The starting design was an 86-residue helical minibinder that lay with its second and third helices against a mostly helical surface of its target, a secreted protein from Pseudomonadota.

Target sequence, possibly a single domain: MIRLAHILVMAVVTSATSSIAERSQSPARLNTPDVCPDQPPEPEWMREMGPRDAHKRLLIQQIYRAESMQRIVEAQSCECATRYPPWDAAEAEYRDRYATGEYWDIVEATSESRRLANELRKIAKPICEAAGNW

Starting binder: QNLSIDELRKVFDEDDVLMFLKYVDAAKAAIKENSDPELSDPVSQAFSQLFAFVRTHEKKEQELFKKVIEKVFGDNPLYKQFMAEQ

Here is the predicted structure of the unmutated complex.
């Protein structure tokens, strides 16, 4: 099946890029996607973290994203429950490994988690697109 | 504006560009929702998230993101307040 090229050439080159940019200019809600509407929301305590803790909130978000991508790759499947697990594991990893860390250690851990998630995404994205969950 | 975003796409992973734009849009929305002439917590939080994301990148990459931030927000008084407090 020609998954990406056939559909994306007609629609994605023009409208998907514009649609992504325009939707990125929408209201300040980072988690209002049309796919997987039952995904667990970011925990309220994270959404309430103040400006001084933005680096901590970002680390947990990147841990969660990397977990999501890793689960898809391991399952070779992109059901919504696979892509969007409960936040509990990401919260626990943050608490157990990073919560007492210094600022720049947290920033470095975030960079590592972001890069891991990006690497895994290269494999996970086509799987999720084929499932209609990207 | 599309030219600056196109420059980002030449350098960065597509997911990083999309995440950056979400944080930019969150800051725009926070400013729009706040008519207060002084920096408020929601606006400060939105900019703090944006710069936290930028800081996780290599120094050369950070400069590209900062260039776009300055194009979008450089004339905004709340942005200027935020930057003065950093």
């Amino acid at each position: 099946m020609i998954r990406l090229a056939h559909i994306l050439v007609m629609a994605v080159v023009t409208s998907a890029t514009s649609s992504i940019a325009e939707r990125s200019q929408s209201p300040a809600r980072l988690n209002t996607p049309d796919v997987c509407p039952d995904q667990p929301p970011e925990p309220e305590w994270m959404r309430e973290m103040g400006p001084r803790d933005a680096h901590k909130r970002l680390l947990i978000q990147q841990i969660y994203r990397a977990e999501s991508m890793q689960r898809i790759v391991e399952a070779q499947s992109c059901e919504c429950a696979t892509r969007y697990p409960p936040w509990d594991a990401a919260e626990a990893e943050y608490r157990d490994r990073y919560a007492t860390g210094e600022y720049w250690d947290i920033v470095e851990a975030t960079s590592e988690s972001r890069r891991l998630a990006n690497e895994l995404r290269k494999i996970a994205k086509p799987i999720c697109e084929a499932a209609g969950n990207w | 504006q599309n030219l600056s975003i196109d420059e980002l796409r030449k350098v960065f992973d597509e997911d990083d560009v999309l995440m950056f734009l979400k944080y930019v849009d969150a800051a725009k929305a926070a400013i729009k929702e706040n008519s207060d002439p002084e920096l408020s917590d929601p606006v400060s939080q939105a900019f703090s998230q944006l710069f936290a994301f930028v800081r996780t990148h290599e120094k050369k990459e950070q400069e590209l993101f900062k260039k776009v931030i300055e194009k979008v927000f450089g004339d905004n008084p709340l942005y200027k307040q935020f930057m003065a407090e950093q």

On binder helix 2, Asp15 formed salt bridges with target Arg65 and Arg121, and Asp16 with target Arg114. Helix 3 ran from target Pro51 and Ala54 across to target Ser111 and Arg114. All structures and outcomes here were computed predictions of binding, not measurements. Each variant carried replacements in the parent, meaning the best binder so far.

Changing methionine 19 to aspartate gave a poorer predicted binder. Methionine had rested against target Arg65 and Arg114; aspartate made a salt bridge with Arg65 but lost Arg114, and the binder shifted. The added charge pair apparently could not make up for the longer side chain's packing.

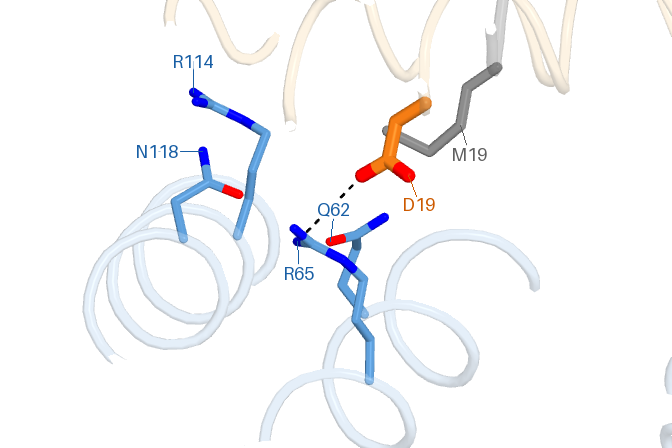
Methionine 19 (gray) to aspartate (orange), with target Gln62, Arg65, Arg114 and Asn118 in blue. The close-ups each come from a single predicted structure, whose polar contacts are dashed; the discussion ignores those that don't recur across predictions.

Histidine 57 to phenylalanine ranked better. Both rings, in the loop after helix 3, lay against target Arg114, although the pose moved and binder Gln45 lost its hydrogen bond to the backbone of target Met49. A larger, less polar ring may suit the arginine's flat face and aliphatic stem. This variant became the parent.

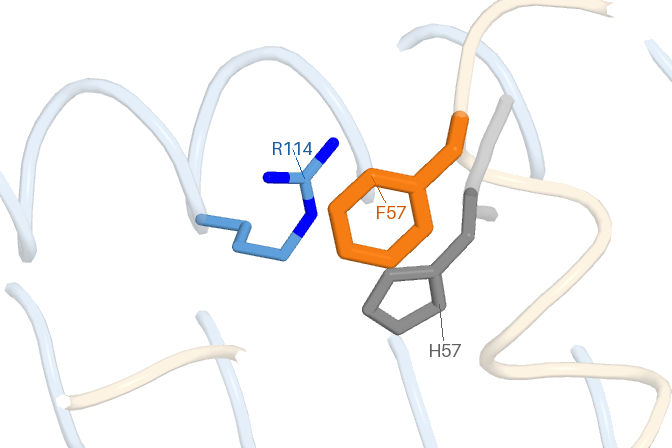
Histidine 57 to phenylalanine, beside target Arg114.

With serine 48 changed to aspartate, the modelled interface deteriorated sharply. Either helix 3 residue touched target Pro51, so the contacts alone did not explain it. The binder shifted, perhaps because a carboxylate is costly to strip of water against proline.

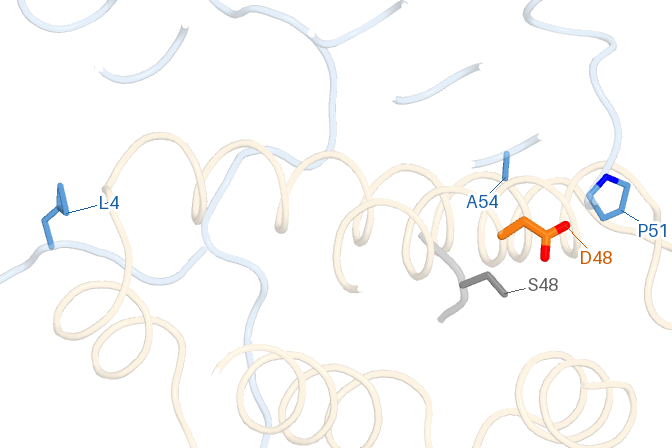
Serine 48 to aspartate, with target Pro51 and Ala54.

Threonine 56 to tyrosine ranked far worse. At the end of helix 3, threonine had fitted against target Thr110 and Ser111 and hydrogen-bonded to Ser111 and Arg114. The variant could not be placed reliably, suggesting that this snug site had no room for a ring.

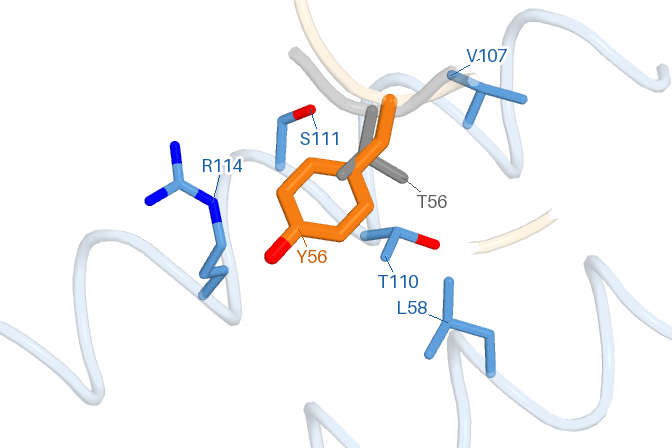
Threonine 56 to tyrosine, with target Thr110, Ser111 and Arg114.

Combining aspartate 16 to glutamine, threonine 56 to valine and phenylalanine 82 to tyrosine gave a much poorer predicted binder. No dependable pose emerged. The replacements removed a charge and a hydroxyl from residues that had held target Arg114, whereas binder position 82 had made no stable contact. The first two were likelier causes, but neither was isolated.

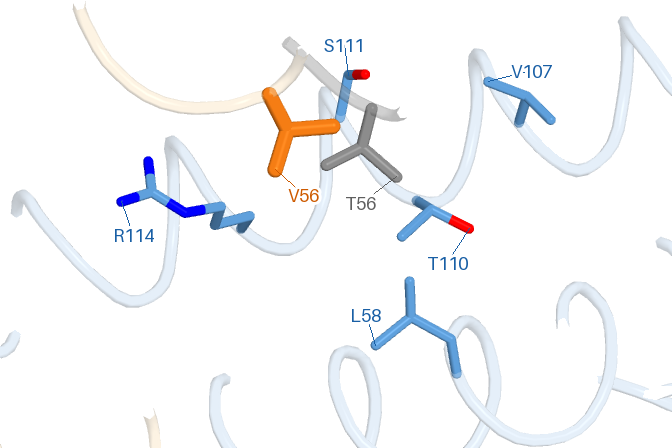
Threonine 56 to valine, with target Thr110, Ser111 and Arg114.

Phenylalanine 53 to tyrosine left the ranking about the same. Both rings reached from helix 3 to target Leu58 and Arg114, though the pose moved and binder Asp16 and Met19 stopped packing against that arginine. The hydroxyl added no evident bond, and the parent stayed.

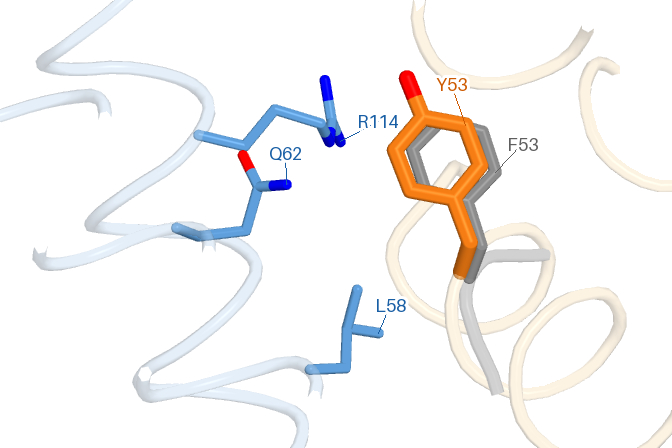
Phenylalanine 53 to tyrosine, with target Leu58, Gln62 and Arg114.

On changing lysine 22 to glutamate, the modelled interface improved. This helix 2 lysine had leaned on a target loop at Pro27, Arg29 and Leu30, which glutamate only grazed. Binder Gln45 also traded its contact with target Pro51 for the earlier backbone bond to target Met49. With no salt bridge formed, the gain plausibly came from relieving repulsion near target Arg29. Glu22 was carried forward.

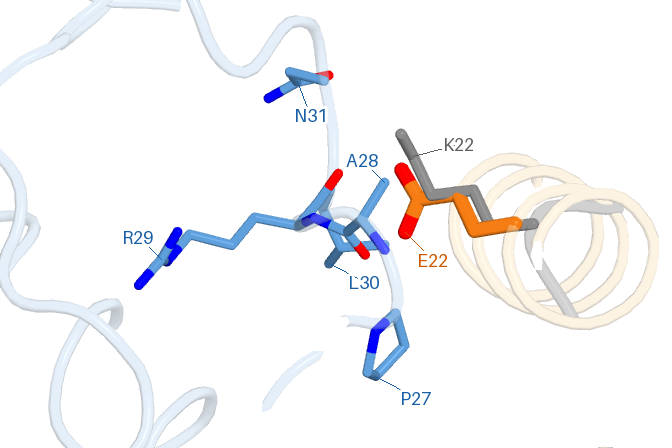
Lysine 22 to glutamate, with target Pro27 through Asn31.

Glutamate 14 to aspartate made no appreciable difference and was not kept. Glutamate had merely brushed target Arg121 and Lys125, so little was lost when the shorter acid fell out of contact.

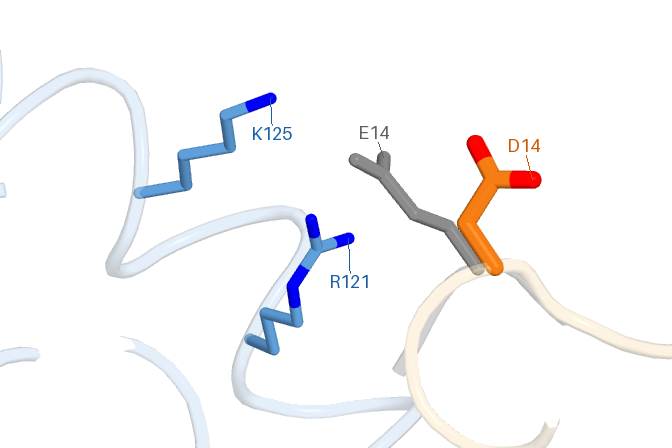
Glutamate 14 to aspartate, with target Arg121 and Lys125.

A variant with aspartate 16 to lysine, phenylalanine 57 to leucine and glutamate 58 to tryptophan ranked far worse. Its placement was uncertain. Binder Asp16 and Phe57 had both engaged target Arg114, while binder Glu58 had no regular partner. Lysine would be expected to repel that arginine, though its share of the loss was unknown.

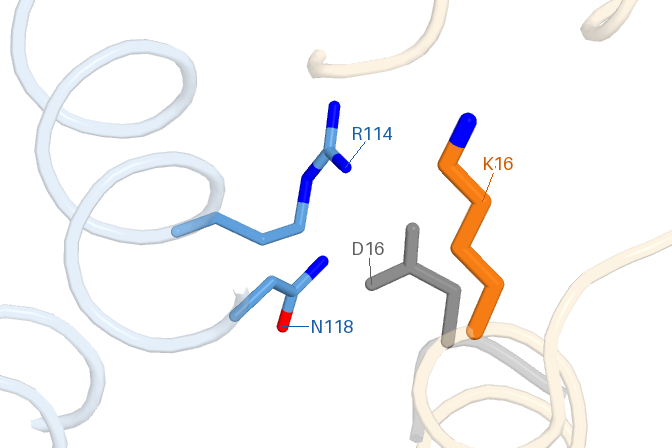
Aspartate 16 to lysine, laid onto the parent's pose, with target Arg114 and Asn118.

Together, aspartate 15 to glycine, serine 48 to valine and alanine 52 to methionine ranked about level with the parent, which was retained. Glycine gave up the salt bridges to target Arg65 and Arg121 for a backbone hydrogen bond to Arg65, and valine only skimmed target Pro51. Methionine, however, reached beyond target Ala54 to His55 and Leu58, and new polar contacts appeared elsewhere. Gains and losses may have cancelled.

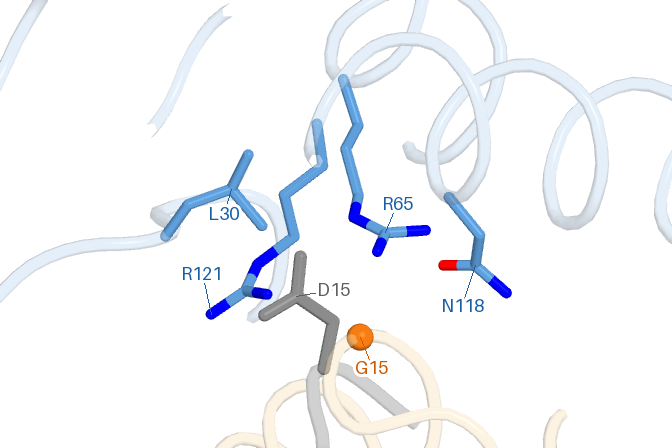
Aspartate 15 to glycine, with target Leu30, Arg65, Asn118 and Arg121.

Tyrosine 23 to aspartate, glutamine 49 to methionine and arginine 55 to histidine jointly produced a better predicted binder. In a shifted pose, position 23 exchanged its contacts with target Pro27, Leu58 and Gln61 for a salt bridge to target Arg29. Binder Met49 lacked glutamine's hydrogen bond to the backbone of target Ala54, but extended its packing to target Leu58. Binder His55 preserved a hydrogen bond to target Tyr103 while settling against Tyr103, Trp104 and Val107. Charge pairing and nonpolar packing could both have helped; all three replacements entered the parent.

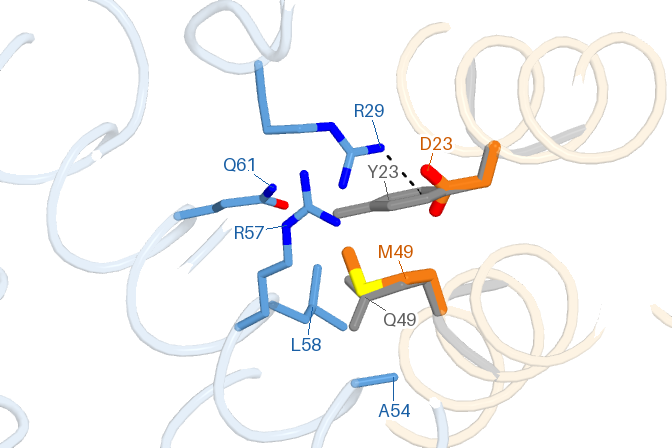
Glutamine 49 to methionine and tyrosine 23 to aspartate, with the earlier binder laid onto the variant's pose beside target Arg29, Ala54, Arg57, Leu58 and Gln61.

Asparagine 2 to glutamine scarcely altered the ranking and was set aside. Neither amide, on helix 1, made lasting contact with the target.

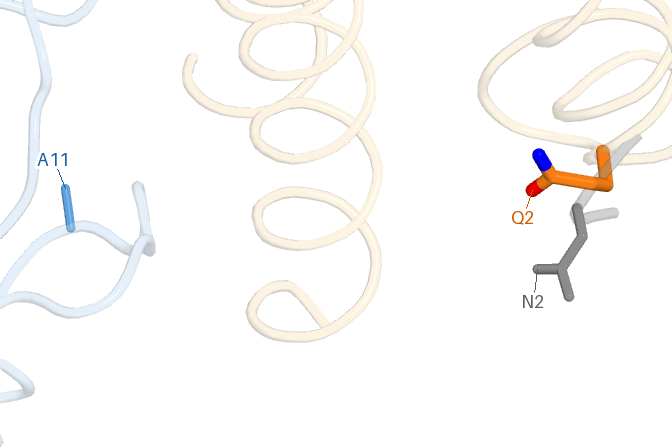
Asparagine 2 to glutamine, with target Ala11.

After aspartate 16 was changed to asparagine, the modelled interface was about as good as before. The salt bridge to target Arg114 gave way to a hydrogen bond, and the bond to target Asn118 remained. A short polar side chain thus seemed sufficient without the charge, though the parent kept aspartate.

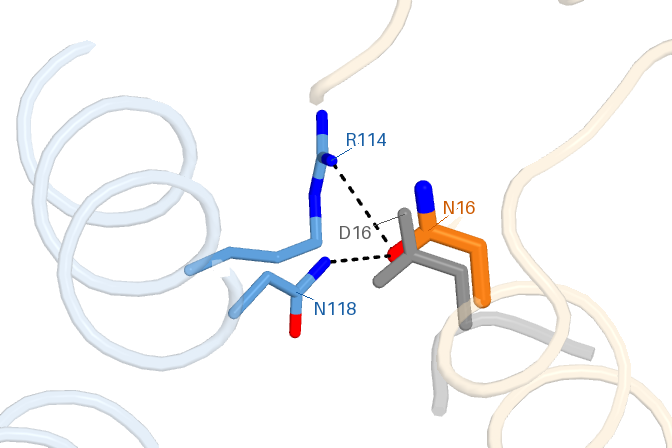
Aspartate 16 to asparagine, with target Arg114 and Asn118.

The combination of aspartate 13 to alanine, glutamate 14 to aspartate and glutamate 22 to proline ranked worse. In this parent, Asp13 touched target Asn118, Glu14 paired with target Arg121, and Glu22 held target Arg29 by a salt bridge and the target Leu30 backbone by a hydrogen bond. All these contacts vanished as the binder moved, along with the bridge from binder Asp15 to target Arg65. Proline may also have distorted helix 2.

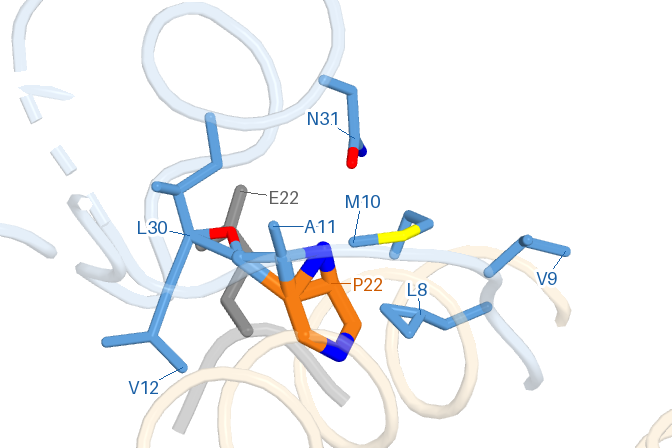
Glutamate 22 to proline, with target residues including Leu30 and Asn31.

Methionine 49 to phenylalanine yielded a comparable predicted binder and was not adopted. The ring covered target Ala54, Arg57 and Leu58, as methionine had, and also reached Gln61. This patch appeared to accept either large nonpolar side chain.

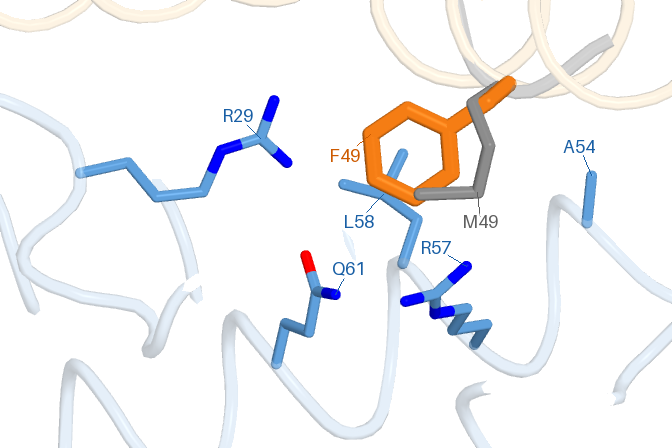
Methionine 49 to phenylalanine, with target Ala54, Arg57, Leu58 and Gln61.

Leucine 21 to alanine ranked much like the parent, which stood. Although on helix 2, neither side chain consistently met the target.

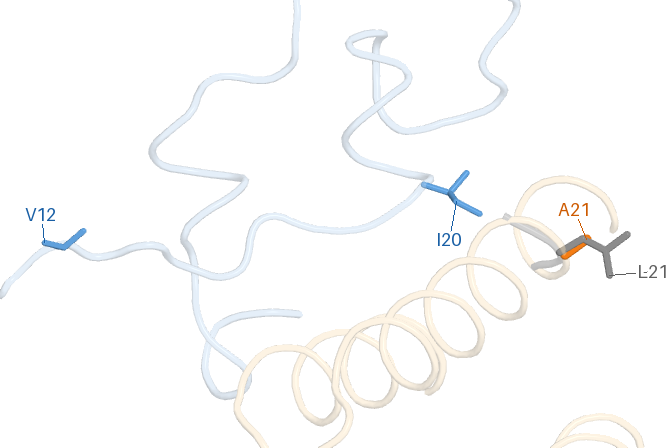
Leucine 21 to alanine, with target Val12 and Ile20.

With aspartate 15 to asparagine, methionine 49 to leucine and phenylalanine 57 to leucine, the modelled interface deteriorated. Asparagine hydrogen-bonded to target Arg121 but could not preserve the salt bridges. In the altered pose, binder Leu49 missed target Arg57, and binder Leu57 hardly reached target Arg114. Each replacement loosened contact with an arginine, so any could have contributed.

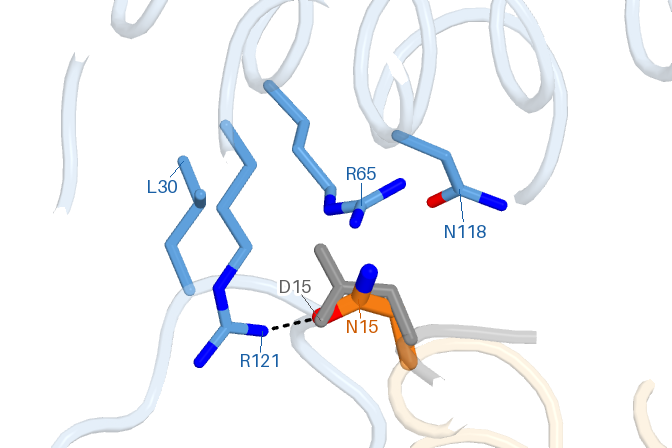
Aspartate 15 to asparagine, with target Leu30, Arg65, Asn118 and Arg121.

Isoleucine 5 to phenylalanine was essentially neutral and was left behind. This helix 1 position had no persistent target partner before or after.

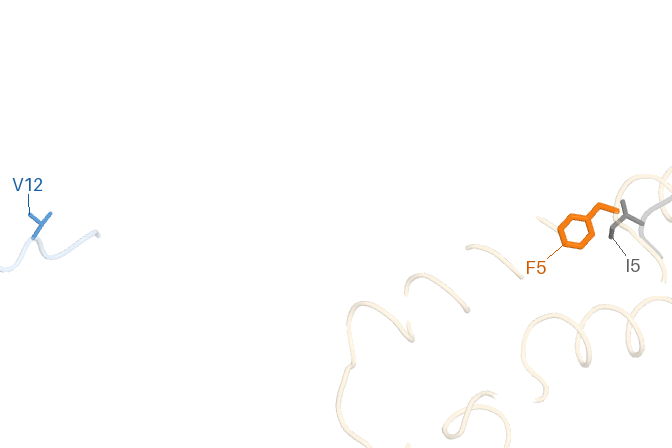
Isoleucine 5 to phenylalanine, with target Val12.

Changing aspartate 25 to glutamine, glutamate 33 to serine and aspartate 41 to serine left the ranking similar and the parent in place. Position 25 stayed out of contact, position 33 lost a faint touch on target Arg23, and position 41 eased away from target Pro51. None of these acids had formed a salt bridge with the target, which may explain why they were dispensable.

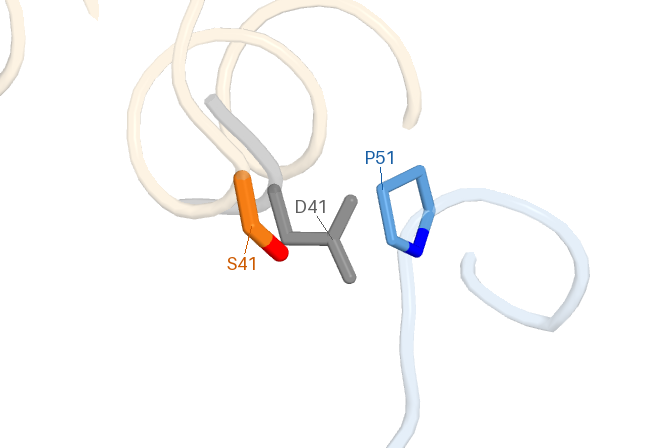
Aspartate 41 to serine, with target Pro51.

The best design overall carried lysine 22 to glutamate, tyrosine 23 to aspartate, glutamine 49 to methionine, arginine 55 to histidine and histidine 57 to phenylalanine. It ranked far better than the start, with a confidently predicted interface.

Its sequence: QNLSIDELRKVFDEDDVLMFLEDVDAAKAAIKENSDPELSDPVSQAFSMLFAFVHTFEKKEQELFKKVIEKVFGDNPLYKQFMAEQ

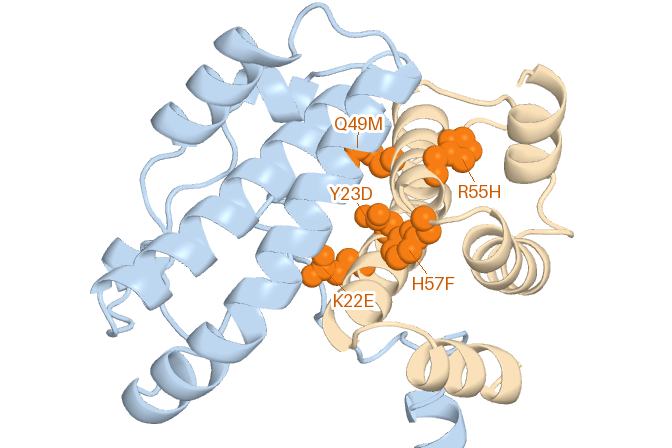
The whole final complex, with the target pale blue, the binder pale orange and side chains differing from the start as orange spheres.

Against this target, the predictions favored a binder whose helix 2 met arginines with well-placed acids: Glu22 and Asp23 at target Arg29, and Asp15 at target Arg65 and Arg121, although one combination absorbed the loss of Asp15. Target Arg114 was best surrounded by the binder's Met19, a short hydrogen-bonding residue at 16, threonine at 56 and aromatic rings at 53 and 57. Along helix 3, the preferred design had a large nonpolar residue at 49 over target Ala54 and Leu58, and histidine at 55 against target Tyr103 and Trp104, choices introduced together with Asp23.

The predictions did not reward negative charge everywhere, and argued against aspartate at binder packing positions 19 and 48, as well as a bulky ring at 56. Less certainly, because they came in combinations, they also disfavored lysine or glutamine at 16, valine at 56 and proline at 22.